Engineer: The target is Suppressor of fused domain protein, from bacteria.

Target sequence: MPTATDDNKQIAKYAAPILGINPSARRYWDDDRKNSIDVFSVDDPTHANIKFYGTIGVSDTPLKINNEPQSFRLELVSGADKKYSEAPNILSTCGFYITKDEWECRPGTVFKRMVEMYYPEKQMKHIYFTSPFPWQDKLKPLELETKKVVWLLAVPISDNELNYKMEKGDQALEELFEENEIDVFDLDRKSTI

Starting minibinder: MSALAAFGDDGRERLRNASRSPVRRLFLAAAGPPNPERDNRDPKKDPKSRNYKKQKVEPIPFP

In silico complex, binder last:
Amino acid sequence: MPTATDDNKQIAKYAAPILGINPSARRYWDDDRKNSIDVFSVDDPTHANIKFYGTIGVSDTPLKINNEPQSFRLELVSGADKKYSEAPNILSTCGFYITKDEWECRPGTVFKRMVEMYYPEKQMKHIYFTSPFPWQDKLKPLELETKKVVWLLAVPISDNELNYKMEKGDQALEELFEENEIDVFDLDRKSTI
Amino acid sequence: MSALAAFGDDGRERLRNASRSPVRRLFLAAAGPPNPERDNRDPKKDPKSRNYKKQKVEPIPFP
Repeated sequence: MPTATDDNKQIAKYAAPILGINPSARRYWDDDRKNSIDVFSVDDPTHANIKFYGTIGVSDTPLKINNEPQSFRLELVSGADKKYSEAPNILSTCGFYITKDEWECRPGTVFKRMVEMYYPEKQMKHIYFTSPFPWQDKLKPLELETKKVVWLLAVPISDNELNYKMEKGDQALEELFEENEIDVFDLDRKSTI
Repeated sequence: MSALAAFGDDGRERLRNASRSPVRRLFLAAAGPPNPERDNRDPKKDPKSRNYKKQKVEPIPFP
């Protein structure tokens, strides 16, 4: 049976070259320093200042939806200008709520205050999860011997956008994103509402 | 220049298709529609009251 370290190598070797070039990684420890999540970082080869990030290790924990462990597990991806040095921290923080607190996470889910924790001055406050559509043809679910890994994209959203989602639903929010052609990798993007 | 612009017309098409993606279909087949009670989580209202903001960070070799 492959070990967790072996799975993590396969995940990194699969996802990093899909997202970009020049991979590096950092280890993020939880609040009691007993658990960690790794986050790889790659360069966008077409935009010099953009980095893409992916978690390694969220999929070590079963994903619970409706309090039921699923047959597939998650890793998370995001992107931002490299000047936003806390962007990978936002992603690992989301990861810990999944692995340690067993928060349900699926397309349409919002983890509130994940951006606000690191950038309290920004209009973007929360993380909305959706399909990894920027890489949809390449970043497909990965079948390992021990588990199936699925990726979700973490998108910063504002309070107004969260309120809209709560009132009108996630399909309505995604239509609003479409109409406004939002940049999902811009932590300082204009709110659609 | 936005990172979405790197995908050009494909980027707009991919954004338009996000709601119909295979990943959304996978979750619908596995677990049914989302439950509104669990689709907006707030760490300040979590009874466990954990705060993962102040994480220790260290560089590691890429695996």

All structures and binding effects here are computed, and would need experiments to confirm them.

What does A3->M/R41->N/P43->H do to the binder?

Analyst: It is predicted to bind more weakly, so the start remains the baseline. In the first helix, M3 gives up alanine's contacts with target I50, D183 and F185, touching E181 instead. In the long loop, H43 loses proline's packing against target Y97, W103 and M114, while N41 loses backbone hydrogen bonds. Any of these could contribute.

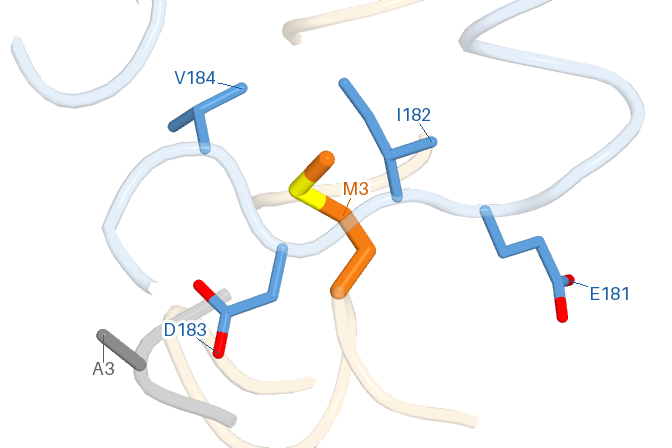
A3->M near target E181 to V184, old binder overlaid on the new pose, with the old side chain gray, the new orange and target residues blue. Dashes in these pictures mark polar contacts in a single prediction; a bond that most other predictions lack is treated as absent in the text.

Engineer: And L15->R/A30->L?

Analyst: Predicted binding is about the same, and the baseline stays. In the second helix, R15 loses leucine's contacts with target F133 and E178. In the third, L30 touches target F72 as alanine does.

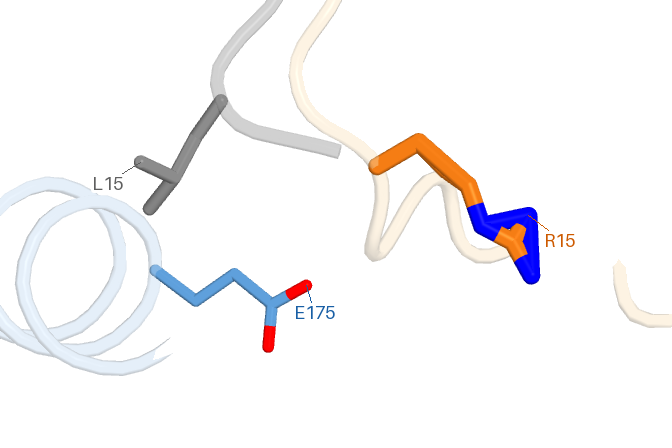
L15->R near target E175, old binder overlaid on the new pose.

Engineer: What about R24->I/F27->L, in the third helix?

Analyst: This mutant is predicted to bind far more weakly. I24 cannot make arginine's salt bridges to target D170 and E174 or its hydrogen bond to Y128. The smaller L27 keeps target F72 and P107 but loses L63, I65, R106 and L152.

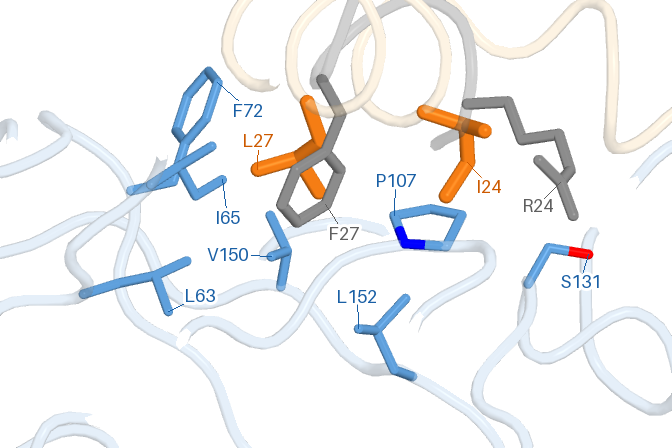
R24->I/F27->L with target L63, I65, F72, P107 and L152.

Engineer: And F27->L/D46->Q?

Analyst: Again, predicted binding is far weaker. L27 loses the same contacts, suggesting that leucine underfills this largely hydrophobic pocket. In the loop, Q46 removes a like charge near target D101 but also a hydrogen bond to W103.

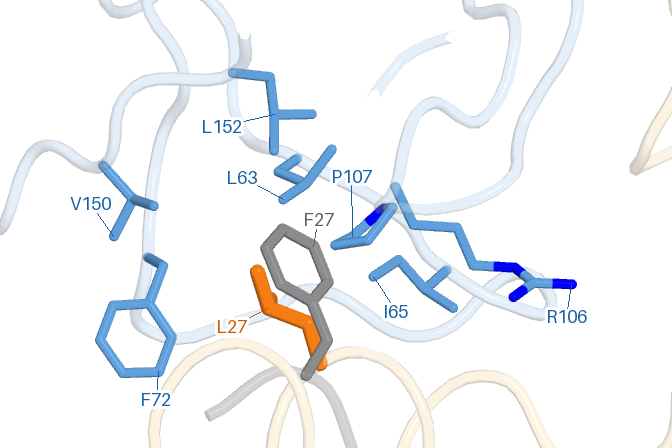
F27->L among target L63, I65, F72, R106 and P107.

Engineer: How does R16->M/Q55->G/F62->Y fare?

Analyst: It is expected to bind much like the baseline, and is not kept. G55 loses hydrogen bonds to target S92, T93 and Y118. Near the binder's end, Y62 gains one to target D38, while helical M16 trades target E178 for F133, E174 and F177. Gains and losses may cancel.

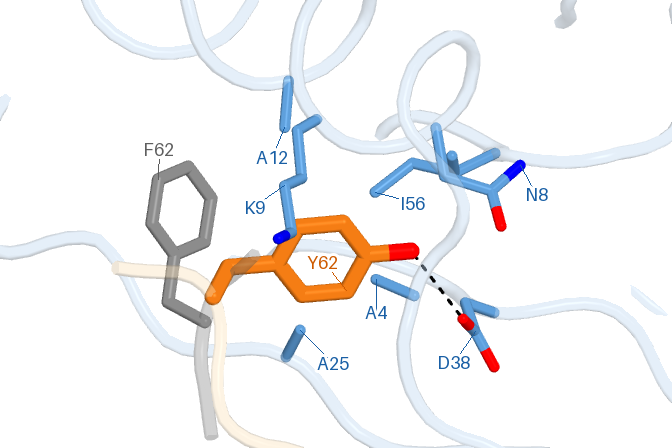
F62->Y with target N8, K9, A12, A25 and D38.

Engineer: What about E37->K/R38->V, in the long loop?

Analyst: It is predicted to bind more tightly and becomes the baseline. Position 37 has no stable contact before or after. V38 still touches target E104, but loses arginine's salt bridge to it and hydrogen bond to N66. The contacts do not explain the gain.

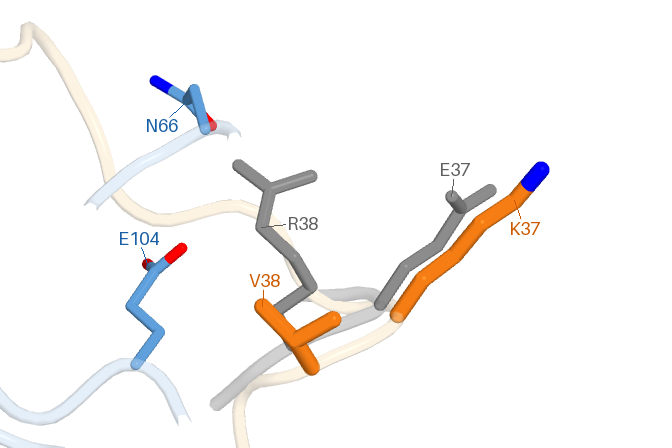
E37->K/R38->V with target N66 and E104.

Engineer: And N40->D/I60->V on top of that?

Analyst: Binding is predicted to weaken. D40 swaps a hydrogen bond to target K165 for a salt bridge, and leaves L162 and M166 for V110. Its binder neighbour D39 loses a backbone hydrogen bond to target V110. In the tail, the shorter V60 no longer reaches target D38.

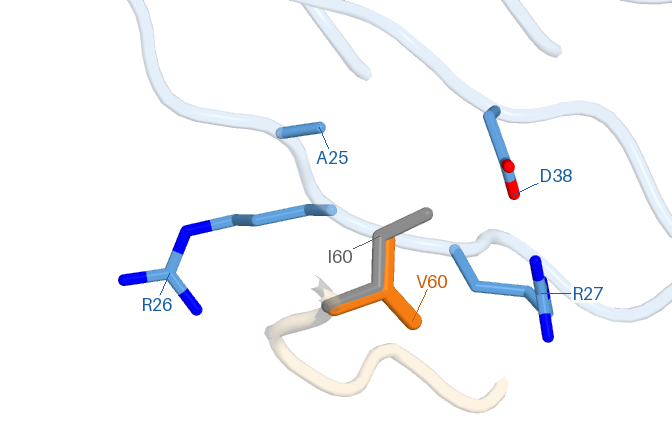
I60->V beside target A25, R26, R27 and D38.

Engineer: What does A30->S/R41->I do?

Analyst: The mutant is predicted to bind more weakly. Yet S30 adds a hydrogen bond to target Q70, and I41 keeps arginine's contact with target W103 and backbone bonds to V110 and K112. These contacts leave the cause unclear.

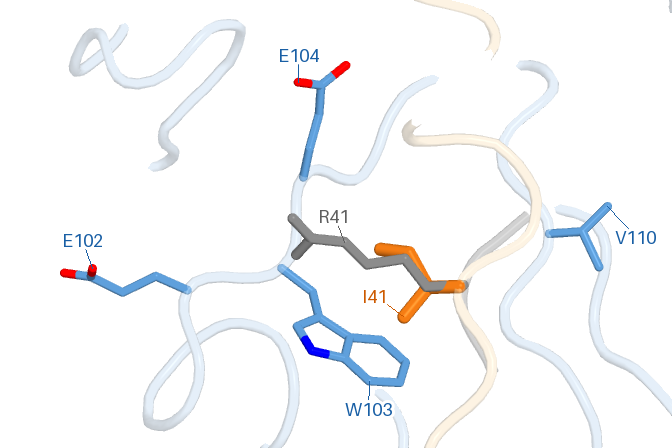
R41->I with target E102, W103, E104 and V110.

Engineer: And R12->K/P43->L/K53->M?

Analyst: Much weaker binding is predicted. In the second helix, K12 preserves the salt bridge to target E181. In the loop, L43 loses target M114, and M53 loses a hydrogen bond to the target's M117 backbone. Proline's rigidity may help shape this loop, though no mutant isolates it.

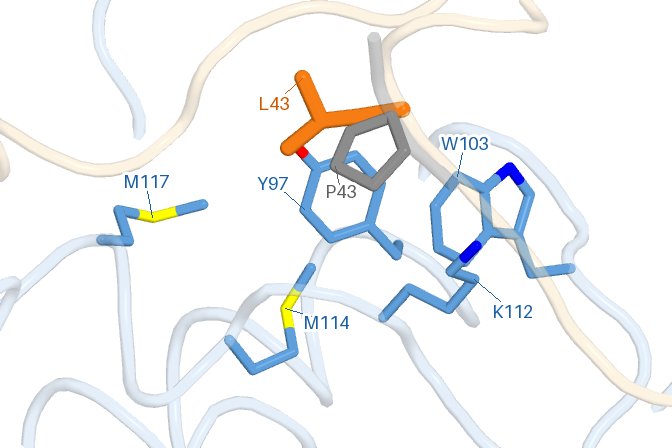
P43->L with target Y97, W103 and M114.

Engineer: How about R41->Q/K56->A?

Analyst: That is predicted to bind more weakly. Q41 keeps its backbone bonds and adds a hydrogen bond to target E104. In the binder's strand, A56 still pairs with target W29 but leaves R33. Every mutant replacing binder R41 fares worse, hinting that arginine matters, although each carries other edits.

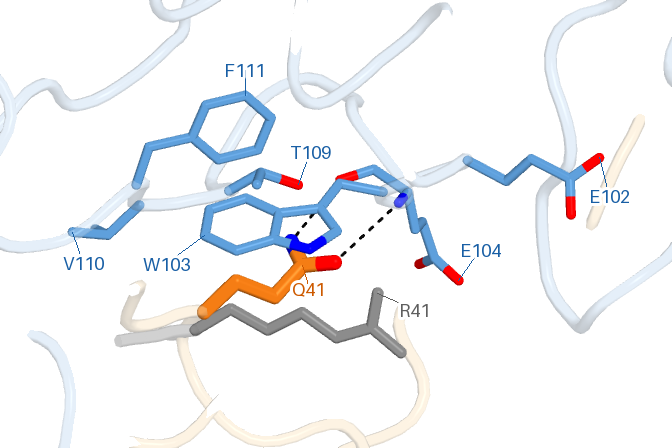
R41->Q with target W103, E104, V110 and F111.

Engineer: And A18->V/F27->L?

Analyst: The prediction is weaker binding. In the second helix, V18 touches target F133 just as alanine does, while L27 again retains only target F72 and P107. Losing the aromatic ring is the likelier cause.

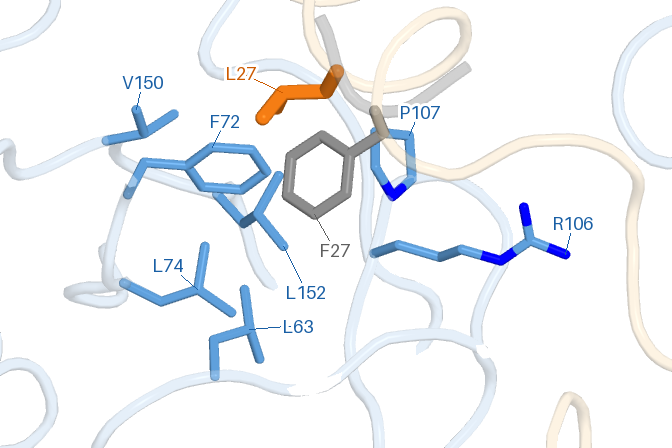
F27->L among target L63, F72, P107 and L152.

Engineer: What about R16->Y/S21->T/R50->K?

Analyst: Predicted binding hardly changes, so the baseline stands. Y16 trades a salt bridge to target E178 for broad packing that includes F133, F177 and V184. Loop residue 21 only grazes target S131 either way. K50 loses a salt bridge to target D101, and binder A3 loses its contacts, perhaps offsetting the new packing.

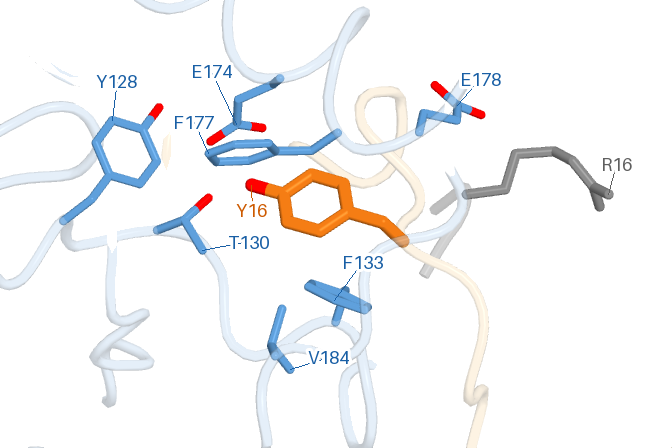
R16->Y with target F133, E174, F177, E178 and V184, old binder overlaid on the new pose.

Engineer: And R14->L/S19->R, in the second helix?

Analyst: This mutant is predicted to bind more tightly, and both edits carry forward. Where serine only brushes target E174, R19 lies against Q171, E174 and E175 and forms a salt bridge with E178. A long, positive side chain plausibly suits that acidic helix. L14 keeps target F133 but loses P134 and Q136. Either edit could be responsible.

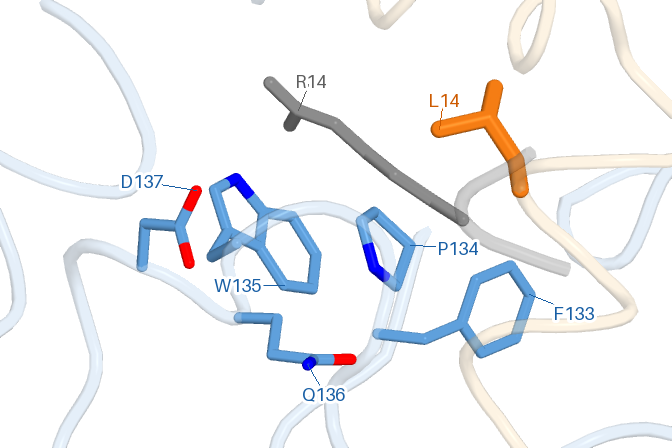
R14->L beside target F133 to D137.

Engineer: What does R24->E/N51->A do?

Analyst: It weakens predicted binding. E24 loses the bonds to target Y128, D170 and E174 and puts a negative charge near E174, so repulsion is a likely factor. Loop position 51 has only glancing contact with target D31 and Y97, before and after.

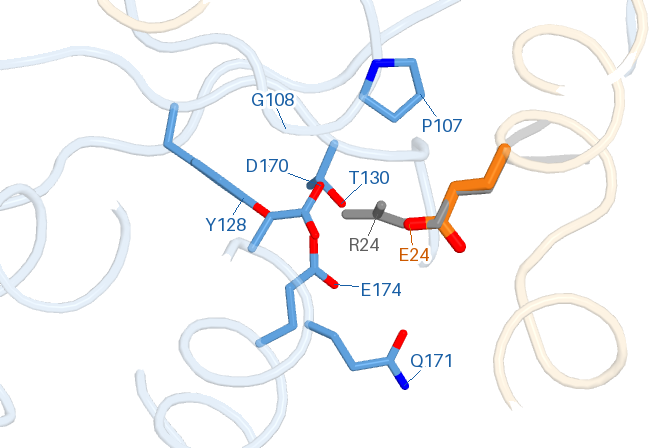
R24->E with target P107, Y128, D170 and E174.

Engineer: And M1->E/G11->L/F27->Y?

Analyst: Tighter binding is predicted, making this the baseline. Y27 keeps all of phenylalanine's packing and adds a hydrogen bond to the target's C105 backbone. In the second helix, L11 reaches target E181, where glycine has no lasting contact. Terminal position 1 stays marginal. Tyrosine offers a plausible explanation, but the credit cannot be divided.

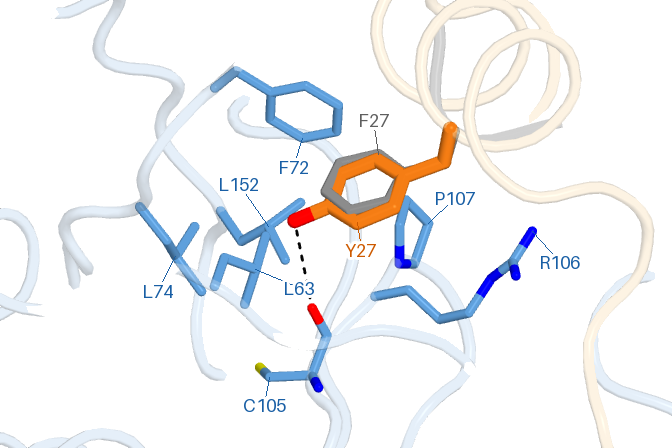
F27->Y with target L63, F72, C105, R106, P107 and L152.

Engineer: What about A3->S/K44->Y/K53->Y?

Analyst: Modelled binding is essentially unchanged, and the edits are dropped. S3 keeps alanine's contacts and adds a hydrogen bond to target D183. In the loop, Y44 still touches target R113, without the like charge, while Y53 keeps its packing on target M117 and Y118 but loses its hydrogen bonds.

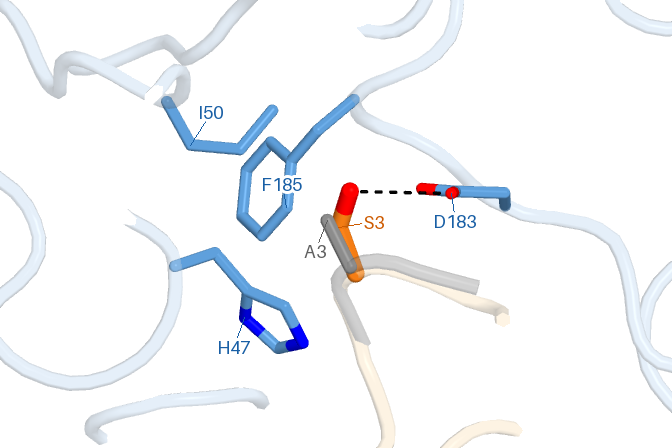
A3->S with target H47, I50, D183 and F185.

Engineer: Which design is best overall?

Analyst: The one carrying M1->E/G11->L/R14->L/S19->R/F27->Y/E37->K/R38->V. It is predicted to bind far more tightly than the start, with a confidently modelled interface.

Final sequence: ESALAAFGDDLRELLRNARRSPVRRLYLAAAGPPNPKVDNRDPKKDPKSRNYKKQKVEPIPFP

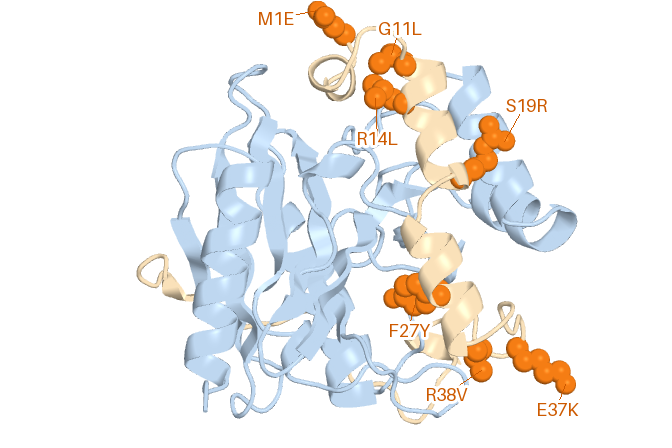
The final complex, target pale blue and binder pale orange, with side chains that differ from the start as orange spheres.

Engineer: So what does this target want from a binder?

Analyst: The edits come in groups, so the lessons for single positions are inferences. The predictions favor an aromatic ring at binder position 27, filling the pocket lined by target L63, I65, F72, P107 and L152, with tyrosine also reaching the C105 backbone. They favor arginine at 24, and probably 19, facing the target's acidic stretch from D170 to E178.

In the binder's long loop, they favor R41 and P43 against target W103, with backbone pairing to target V110 and K112. A small residue at binder position 3 fits against target I50 and F185. The best design also keeps Y52 against target F96 and Y97, and its strand paired with target R27 and W29.

The changes to avoid, by these predictions, are leucine at 27, isoleucine or glutamate at 24, and replacement of R41 or P43. Extra packing or hydrogen bonds alone do not ensure tighter predicted binding.